# Reading a minibinder's interface, swap by swap

The target is a LysR substrate-binding domain-containing protein from Rhizobium meliloti.

Target sequence: MVAIPITPTLRSLVVGSPEYFKGRSKPIVPLDLVQHRCIQMRMANGRLYRWEFERRGEAHVIDVPGNLTLDATDLILAAALSGAGLAYIGEYSLAAHMAARHLIPVLEEWCPAYPGLSLYFSQRRHMPAKLRAFIDLIREQAV

Starting binder, the first reference: MNLSDEKVFKILKKLKEFLEDLKKEPDPDVVIGPNGVIPPDLGEDKKVFISSRFKSPDDLIKFI

Computed backbone of the complex, before any changes:
Amino acid sequence: MVAIPITPTLRSLVVGSPEYFKGRSKPIVPLDLVQHRCIQMRMANGRLYRWEFERRGEAHVIDVPGNLTLDATDLILAAALSGAGLAYIGEYSLAAHMAARHLIPVLEEWCPAYPGLSLYFSQRRHMPAKLRAFIDLIREQAV
Amino acid sequence: MNLSDEKVFKILKKLKEFLEDLKKEPDPDVVIGPNGVIPPDLGEDKKVFISSRFKSPDDLIKFI
Repeated sequence: MVAIPITPTLRSLVVGSPEYFKGRSKPIVPLDLVQHRCIQMRMANGRLYRWEFERRGEAHVIDVPGNLTLDATDLILAAALSGAGLAYIGEYSLAAHMAARHLIPVLEEWCPAYPGLSLYFSQRRHMPAKLRAFIDLIREQAV
Repeated sequence: MNLSDEKVFKILKKLKEFLEDLKKEPDPDVVIGPNGVIPPDLGEDKKVFISSRFKSPDDLIKFI
């Protein structure tokens, strides 16, 4: 079994636009989210993405309110940029928007990090073309 | 690994494409999972796991 790192450590962040926060206090702790409009994600199994937080080794799960539920990260991002509410999505999808000050992160100290991803595979005489292309891409980005 | 945010974003986009390919043409010799964890037997469809929160490639695609 060969292992190749794909990504660094991963994290989701809670964000909202300046327009959304106009006239609203920013959440300071996860429980504050019950007073906000939270854009929820419908997962493939039909359940909602859980808003999980962690601080001092304790996990906190918040049943967030909101009347907007979407099933794609691109749609959630567009809704957050438009001021529809708070989104909880991957930090790398947010990076350019936060640098441009179009999205403001909140609760950062509460958003847990996860281990990065690795690709695991067995060496074979005939490497599938799609697998080989993906490996080559990963290695090119690491240089 | 010391990657820029732009490179990580590019890798994540290609990972989404690769996961879609695995759904169409499963490969029993390929697993995507957390760094530093020996992959468990994920069954016939090759599942991606990051944490207890994600049970399928579709869930991971939505997360990243």

All structures and outcomes here are computed rather than measured, so real binding may differ.

## The first helix and the loop beyond it

Q: Do K7->H, F9->N, D27->A and D29->A together favour or disfavour binding? Binder K7 grazes target Q141, F9 rests on target S93, and both aspartates form salt bridges with target R124.

A: They are predicted to disfavour it. N9 hydrogen-bonds to target Y92, but both salt bridges vanish, as does D29's backbone bond to target S122. These losses may explain the drop, though no swap is isolated.

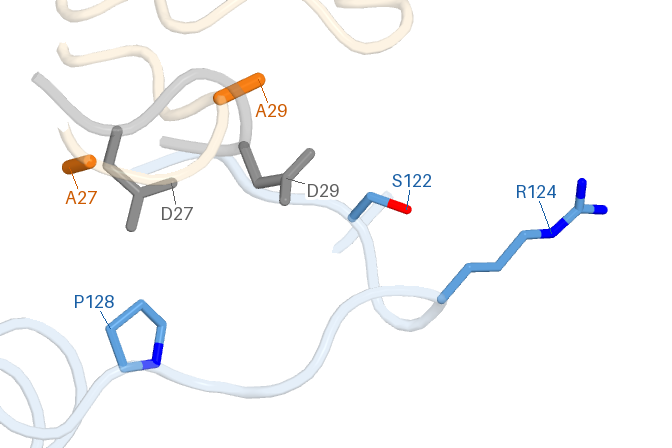
D27->A and D29->A near target S122, R124 and P128, with old side chains gray, new ones orange and target residues blue. The close-ups each come from a single predicted structure, whose polar contacts are dashed; the discussion ignores those that don't recur across predictions.

Q: Binder L12 lies against target Y92. Which way does L12->F move binding?

A: Neither way, by prediction, so the reference stays. The ring also reaches target T7 and L10, but losses elsewhere may offset that.

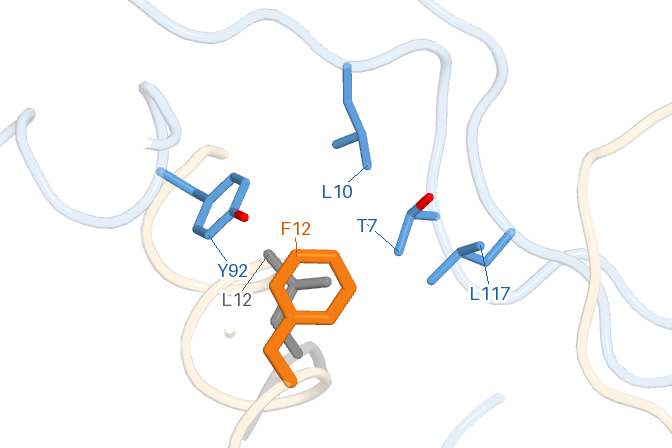
L12->F among target T7, L10, Y92 and L117.

## The second helix and the wider contact surface

Q: Binder K62 touches target M41, M43 and A44 and hydrogen-bonds to target R42, D71 and T73. Is K62->R a good idea for binding?

A: Yes, predicted affinity rises, and this mutant becomes the reference. R62 bonds to the target backbone at R42, M43 and T73. Arginine's broad spread of hydrogen-bond donors probably suits the carbonyls of these loops.

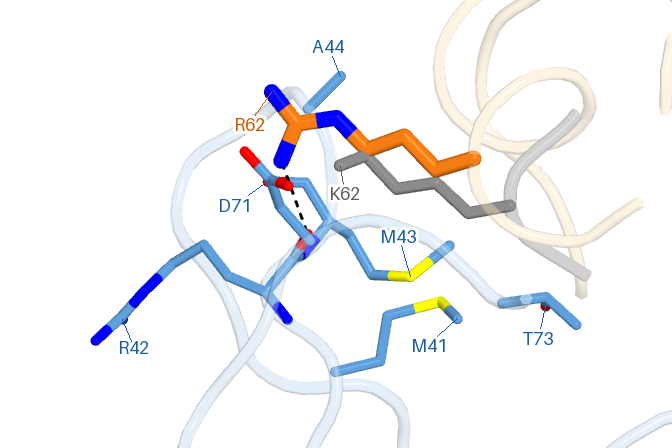
K62->R beside target M41, R42, M43, A44, D71 and T73.

Q: Do K14->H, F18->Y, P39->A and R53->Q disrupt association? In order, the old residues touch target L137; L131 and F134; Y120; and Y49 and Y114.

A: Yes, modelled association weakens. H14 and Y18 keep their partners, but A39 leaves target Y120, and Q53 loses target Y114 and the hydrogen bond to Y49. Poorer contact with these tyrosines may be the cost.

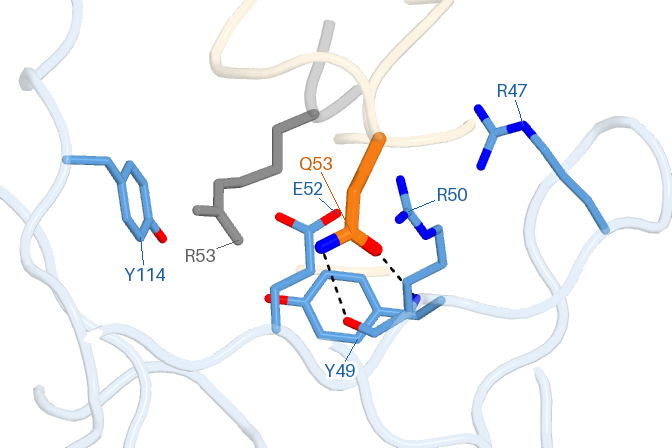
R53->Q near target Y49, R50, E52 and Y114.

Q: Would a mutant with L15->K, I38->V, K55->M and D59->A outcompete the reference? Binder L15 meets target I6 and F134, I38 meets target M1, D59 holds target M43 and A44, and K55 has no regular partner.

A: No, it is expected to lose badly, and no reliable bound arrangement emerges. A charge in L15's hydrophobic site is one plausible cause.

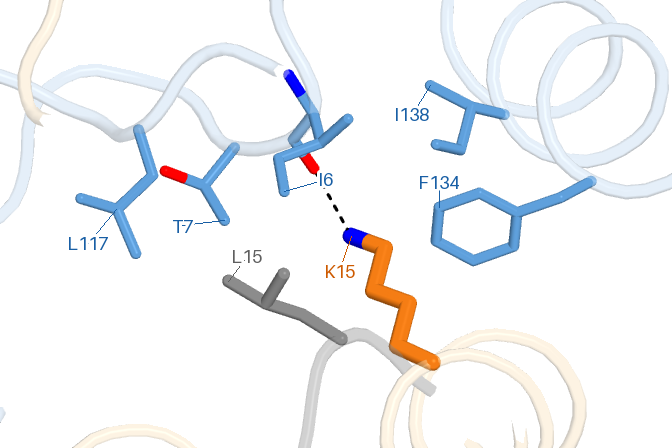
L15->K with target I6, L117, F134 and I138.

Q: Do L15->A, D29->R, F54->I and K55->Q favour binding? Binder L15 sits on target I6 and F134, D29 pairs with target R124, F54 touches target M43, and K55 is free.

A: They strongly disfavour it in the prediction. A15 retains only target F134, I54 moves to target L117, and R29 puts positive charge beside target R124. Repulsion and thinner packing could both contribute.

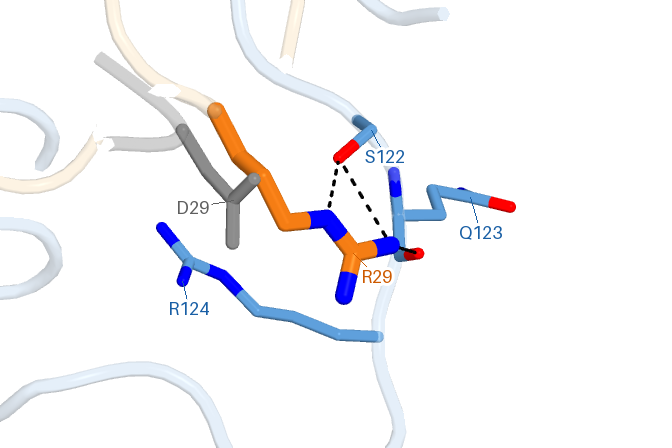
D29->R beside target S122, Q123 and R124.

Q: In which direction do D27->W, I38->V, R53->Q and I64->Y send binding? Binder D27 pairs with target R124, I38 touches target M1, R53 engages target Y49 and Y114, and I64 brushes target T73.

A: Predicted binding heads sharply downward. W27 trades the salt bridge for target P128, V38 disengages, Q53 moves to target P115, and Y64 adds little. Binder R62 also loses hydrogen bonds, so the damage may be widely spread.

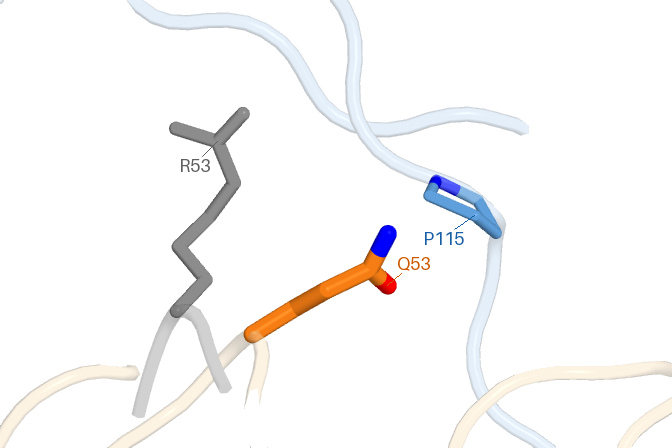
R53->Q near target P115, with the old binder overlaid on the new pose.

## The strands and the helices beside them

Q: The backbone of binder P34 hydrogen-bonds to target Y120. P34->E: good idea or bad?

A: Bad here; predicted binding drops. The bond goes and the binder shifts, parting L15 from target I6 and F18 from target F134. Proline's rigidity may support this particular pose.

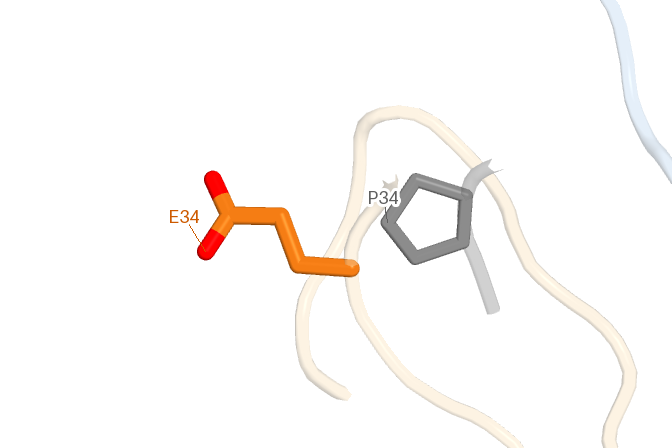
P34->E, with the old binder overlaid on the new pose and no target residue near enough to draw.

Q: Binder V8 nestles against target P8 and Y92. Does V8->T disrupt association?

A: No, computed association is about the same, and the swap is not kept. Threonine, close to valine in shape, retains target Y92 and exchanges target P8 for T7, apparently an even trade.

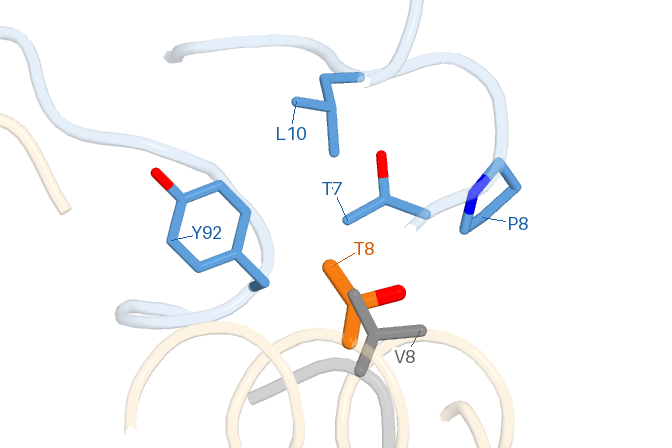
V8->T among target T7, P8, L10 and Y92.

Q: Binder S51 has no lasting target contact. Would S51->H outcompete the reference?

A: Plausibly not; they are predicted to be evenly matched, so serine stays. H51 reaches target Y114 and the backbone of P115, but these additions bring no evident benefit.

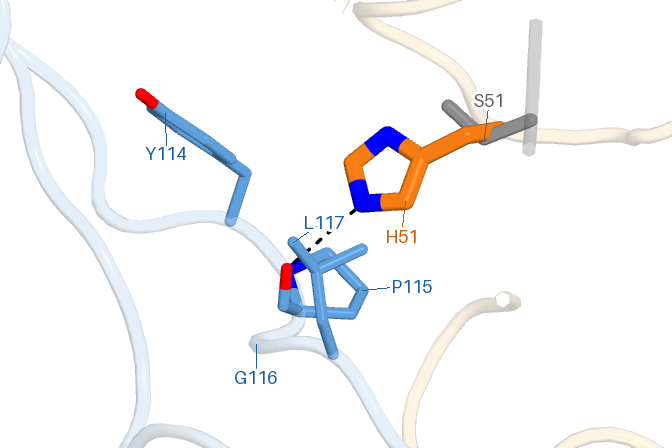
S51->H beside target Y114, P115, G116 and L117.

Q: Do D5->E, K7->Y, D59->P and R62->Q favour or disfavour binding? Binder D5 touches target Y92 and A95, K7 touches target Q141, and D59 and R62 both grip the target's M43 and A44.

A: They are expected to disfavour it heavily, and the binder cannot be placed with confidence. Proline may distort the second helix while glutamine weakens its hydrogen bonding, but neither is tested alone.

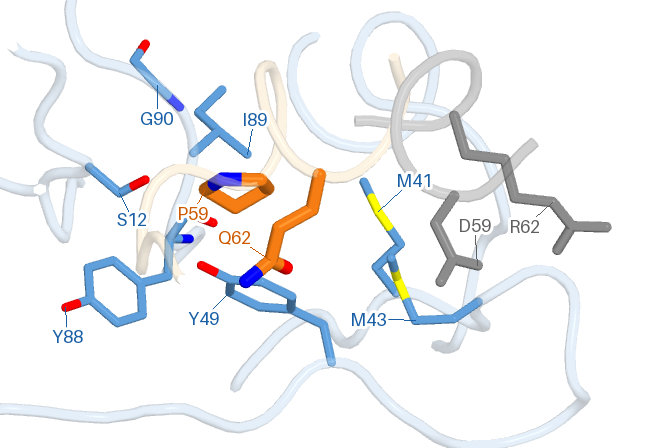
R62->Q and D59->P overlaid on the earlier pose, near target M41, M43 and Y49.

Q: Which way does binding go with K7->Q, V8->T, P34->E and V48->I? Binder K7 touches target Q141, V8 meets target P8 and Y92, P34 bonds to target Y120, and V48 lacks a steady partner.

A: Upward: predicted binding improves, and all four swaps enter the reference. The pose shifts, with I48 on target L131 and the binder's second strand pairing with target S118 and Y120. T8 meets target T7 and Y92, Q7 only skims the target, and E34 makes no steady contact. Since V8->T alone is neutral and P34->E alone harmful, the gain probably needs the other swaps or the combination.

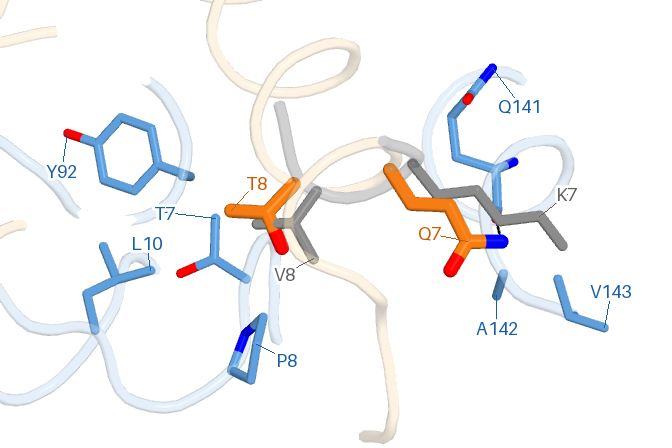
V8->T and K7->Q near target T7, P8, Y92 and Q141.

## Around the second strand and the loops

Q: Are L42->A, S52->D, R62->K and I64->R a good idea? Binder L42 touches target M1 and Y120, S52 touches target L117, R62 bonds to target R42, M43 and T73, and I64 grazes target T73 and Y92.

A: No, predicted binding collapses, leaving no trustworthy pose. The mutant undoes the helpful arginine, trims a hydrophobic side chain and puts charge by target L117, any of which might contribute.

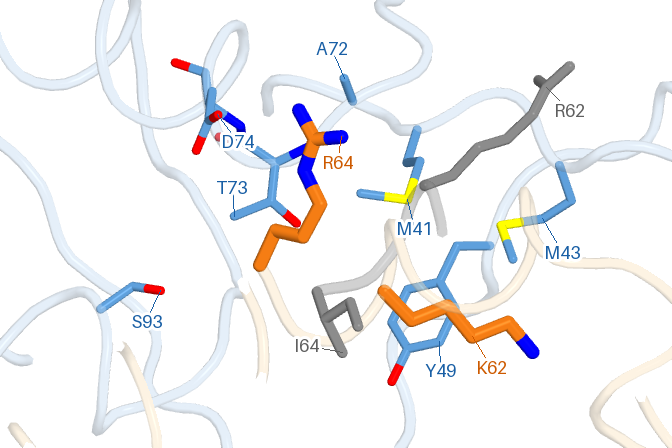
R62->K and I64->R overlaid on the earlier pose, near target M43, T73 and D74.

Q: Binder S51 now pairs backbone to backbone with target S118. Does S51->H disrupt association in this reference?

A: Yes, severely, according to the prediction. H51 keeps that bond and adds target Y120, but binder L12 leaves target L117 and binder K16 loses its salt bridge to target D74. The swap was neutral earlier, so bulk may be harder to accommodate once this strand pairs with the target.

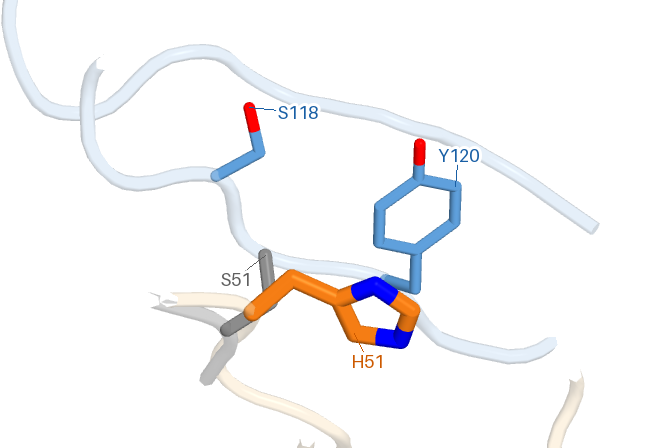
S51->H beside target S118 and Y120.

Q: Would a mutant with T8->V, I38->V, L42->I and I48->V outcompete the reference? Binder T8 touches target T7 and Y92, I38 and L42 share target Y120, and I48 meets target L131.

A: No, it is predicted to lose by a wide margin. V38 lets go of target Y120, yet the other three keep or extend their contacts. The contacts do not explain so large a fall.

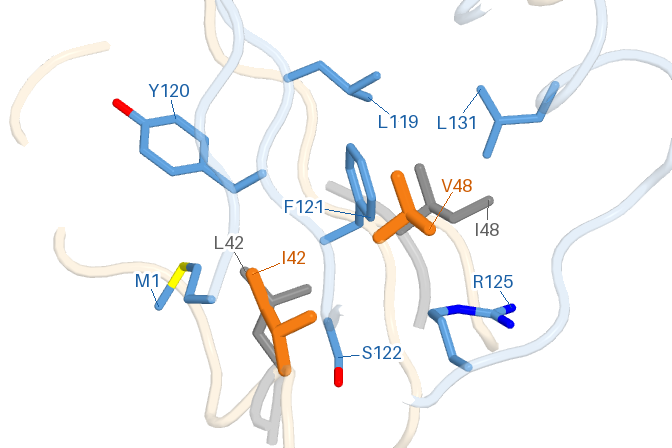
I48->V and L42->I with target M1, L119, Y120, F121 and L131.

Q: Binder K47 lightly brushes target Y120, F121 and S122. Does K47->E favour binding?

A: It disfavours modelled binding. E47 gains a backbone bond to target S122 and a salt bridge to target R125, so the contacts leave the decline unexplained.

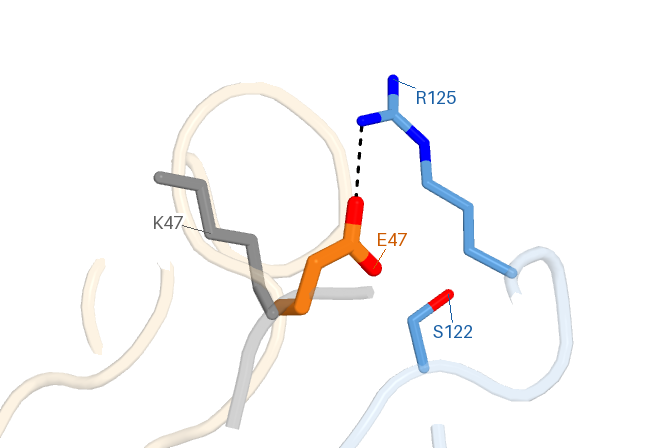
K47->E beside target S122 and R125.

Q: Binder N35 hydrogen-bonds to the backbone of target G116. In which direction does N35->S move binding?

A: Downward, as computed. S35 hardly reaches target G116, and binder I38 slips off target Y120. Serine is probably too short to keep the bond.

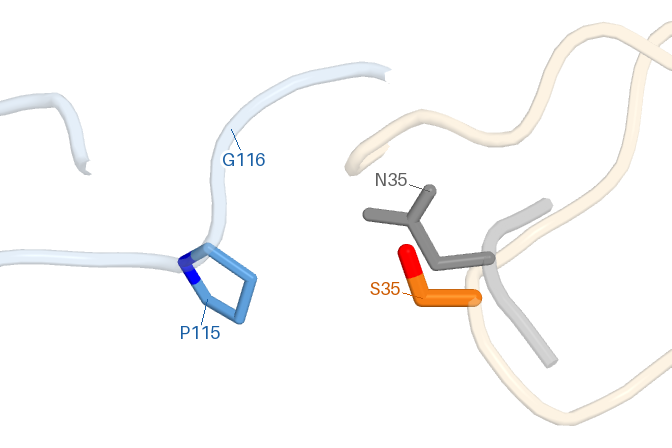
N35->S near target P115 and G116.

Q: F9->T, K10->H, L42->Y and D59->Y: good idea or bad? In order, the old residues touch target Y92 and S93; Q141; M1 and Y120; and M43 and A44.

A: Bad; expected binding falls steeply. T9 and H10 make only glancing contact, Y42 disengages, and Y59 loses the hydrogen bond to target A44. Several separate losses probably add up.

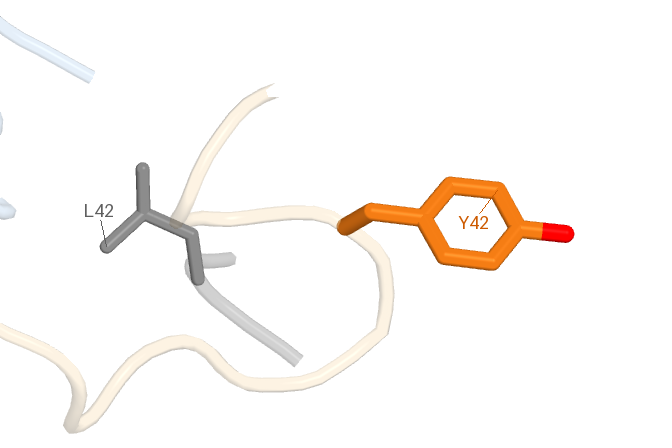
L42->Y, with the old binder overlaid on the new pose and no target residue near enough to draw.

## The whole interface

The best design carries K7->Q, V8->T, P34->E, V48->I and K62->R, and is predicted to bind far better than the start.

Its sequence: MNLSDEQTFKILKKLKEFLEDLKKEPDPDVVIGENGVIPPDLGEDKKIFISSRFKSPDDLIRFI

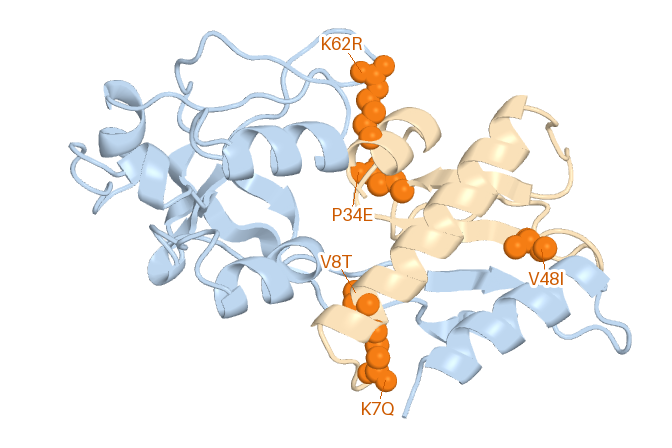
The final complex, with the target pale blue, the binder pale orange and side chains changed from the start as orange spheres.

The predictions favour arginine at binder position 62, bonded to the target's loop backbone, and asparagine at 35, reaching target G116. In the final pose they also prefer small serine to histidine at 51, where the strands pair, and lysine to glutamate at 47. Single swaps support each of these.

Grouped swaps suggest the rest less firmly. The predictions favour hydrophobic binder side chains at 9 against target Y92, at 15 against target F134, at 38 and 42 around target Y120, and at 48 against target L131. They also favour keeping binder R53 and D59, which hydrogen-bond to target Y49 and A44. They argue against shrinking or charging those hydrophobic anchors, and against assuming that extra contacts help or that a swap tolerated in one pose will suit another.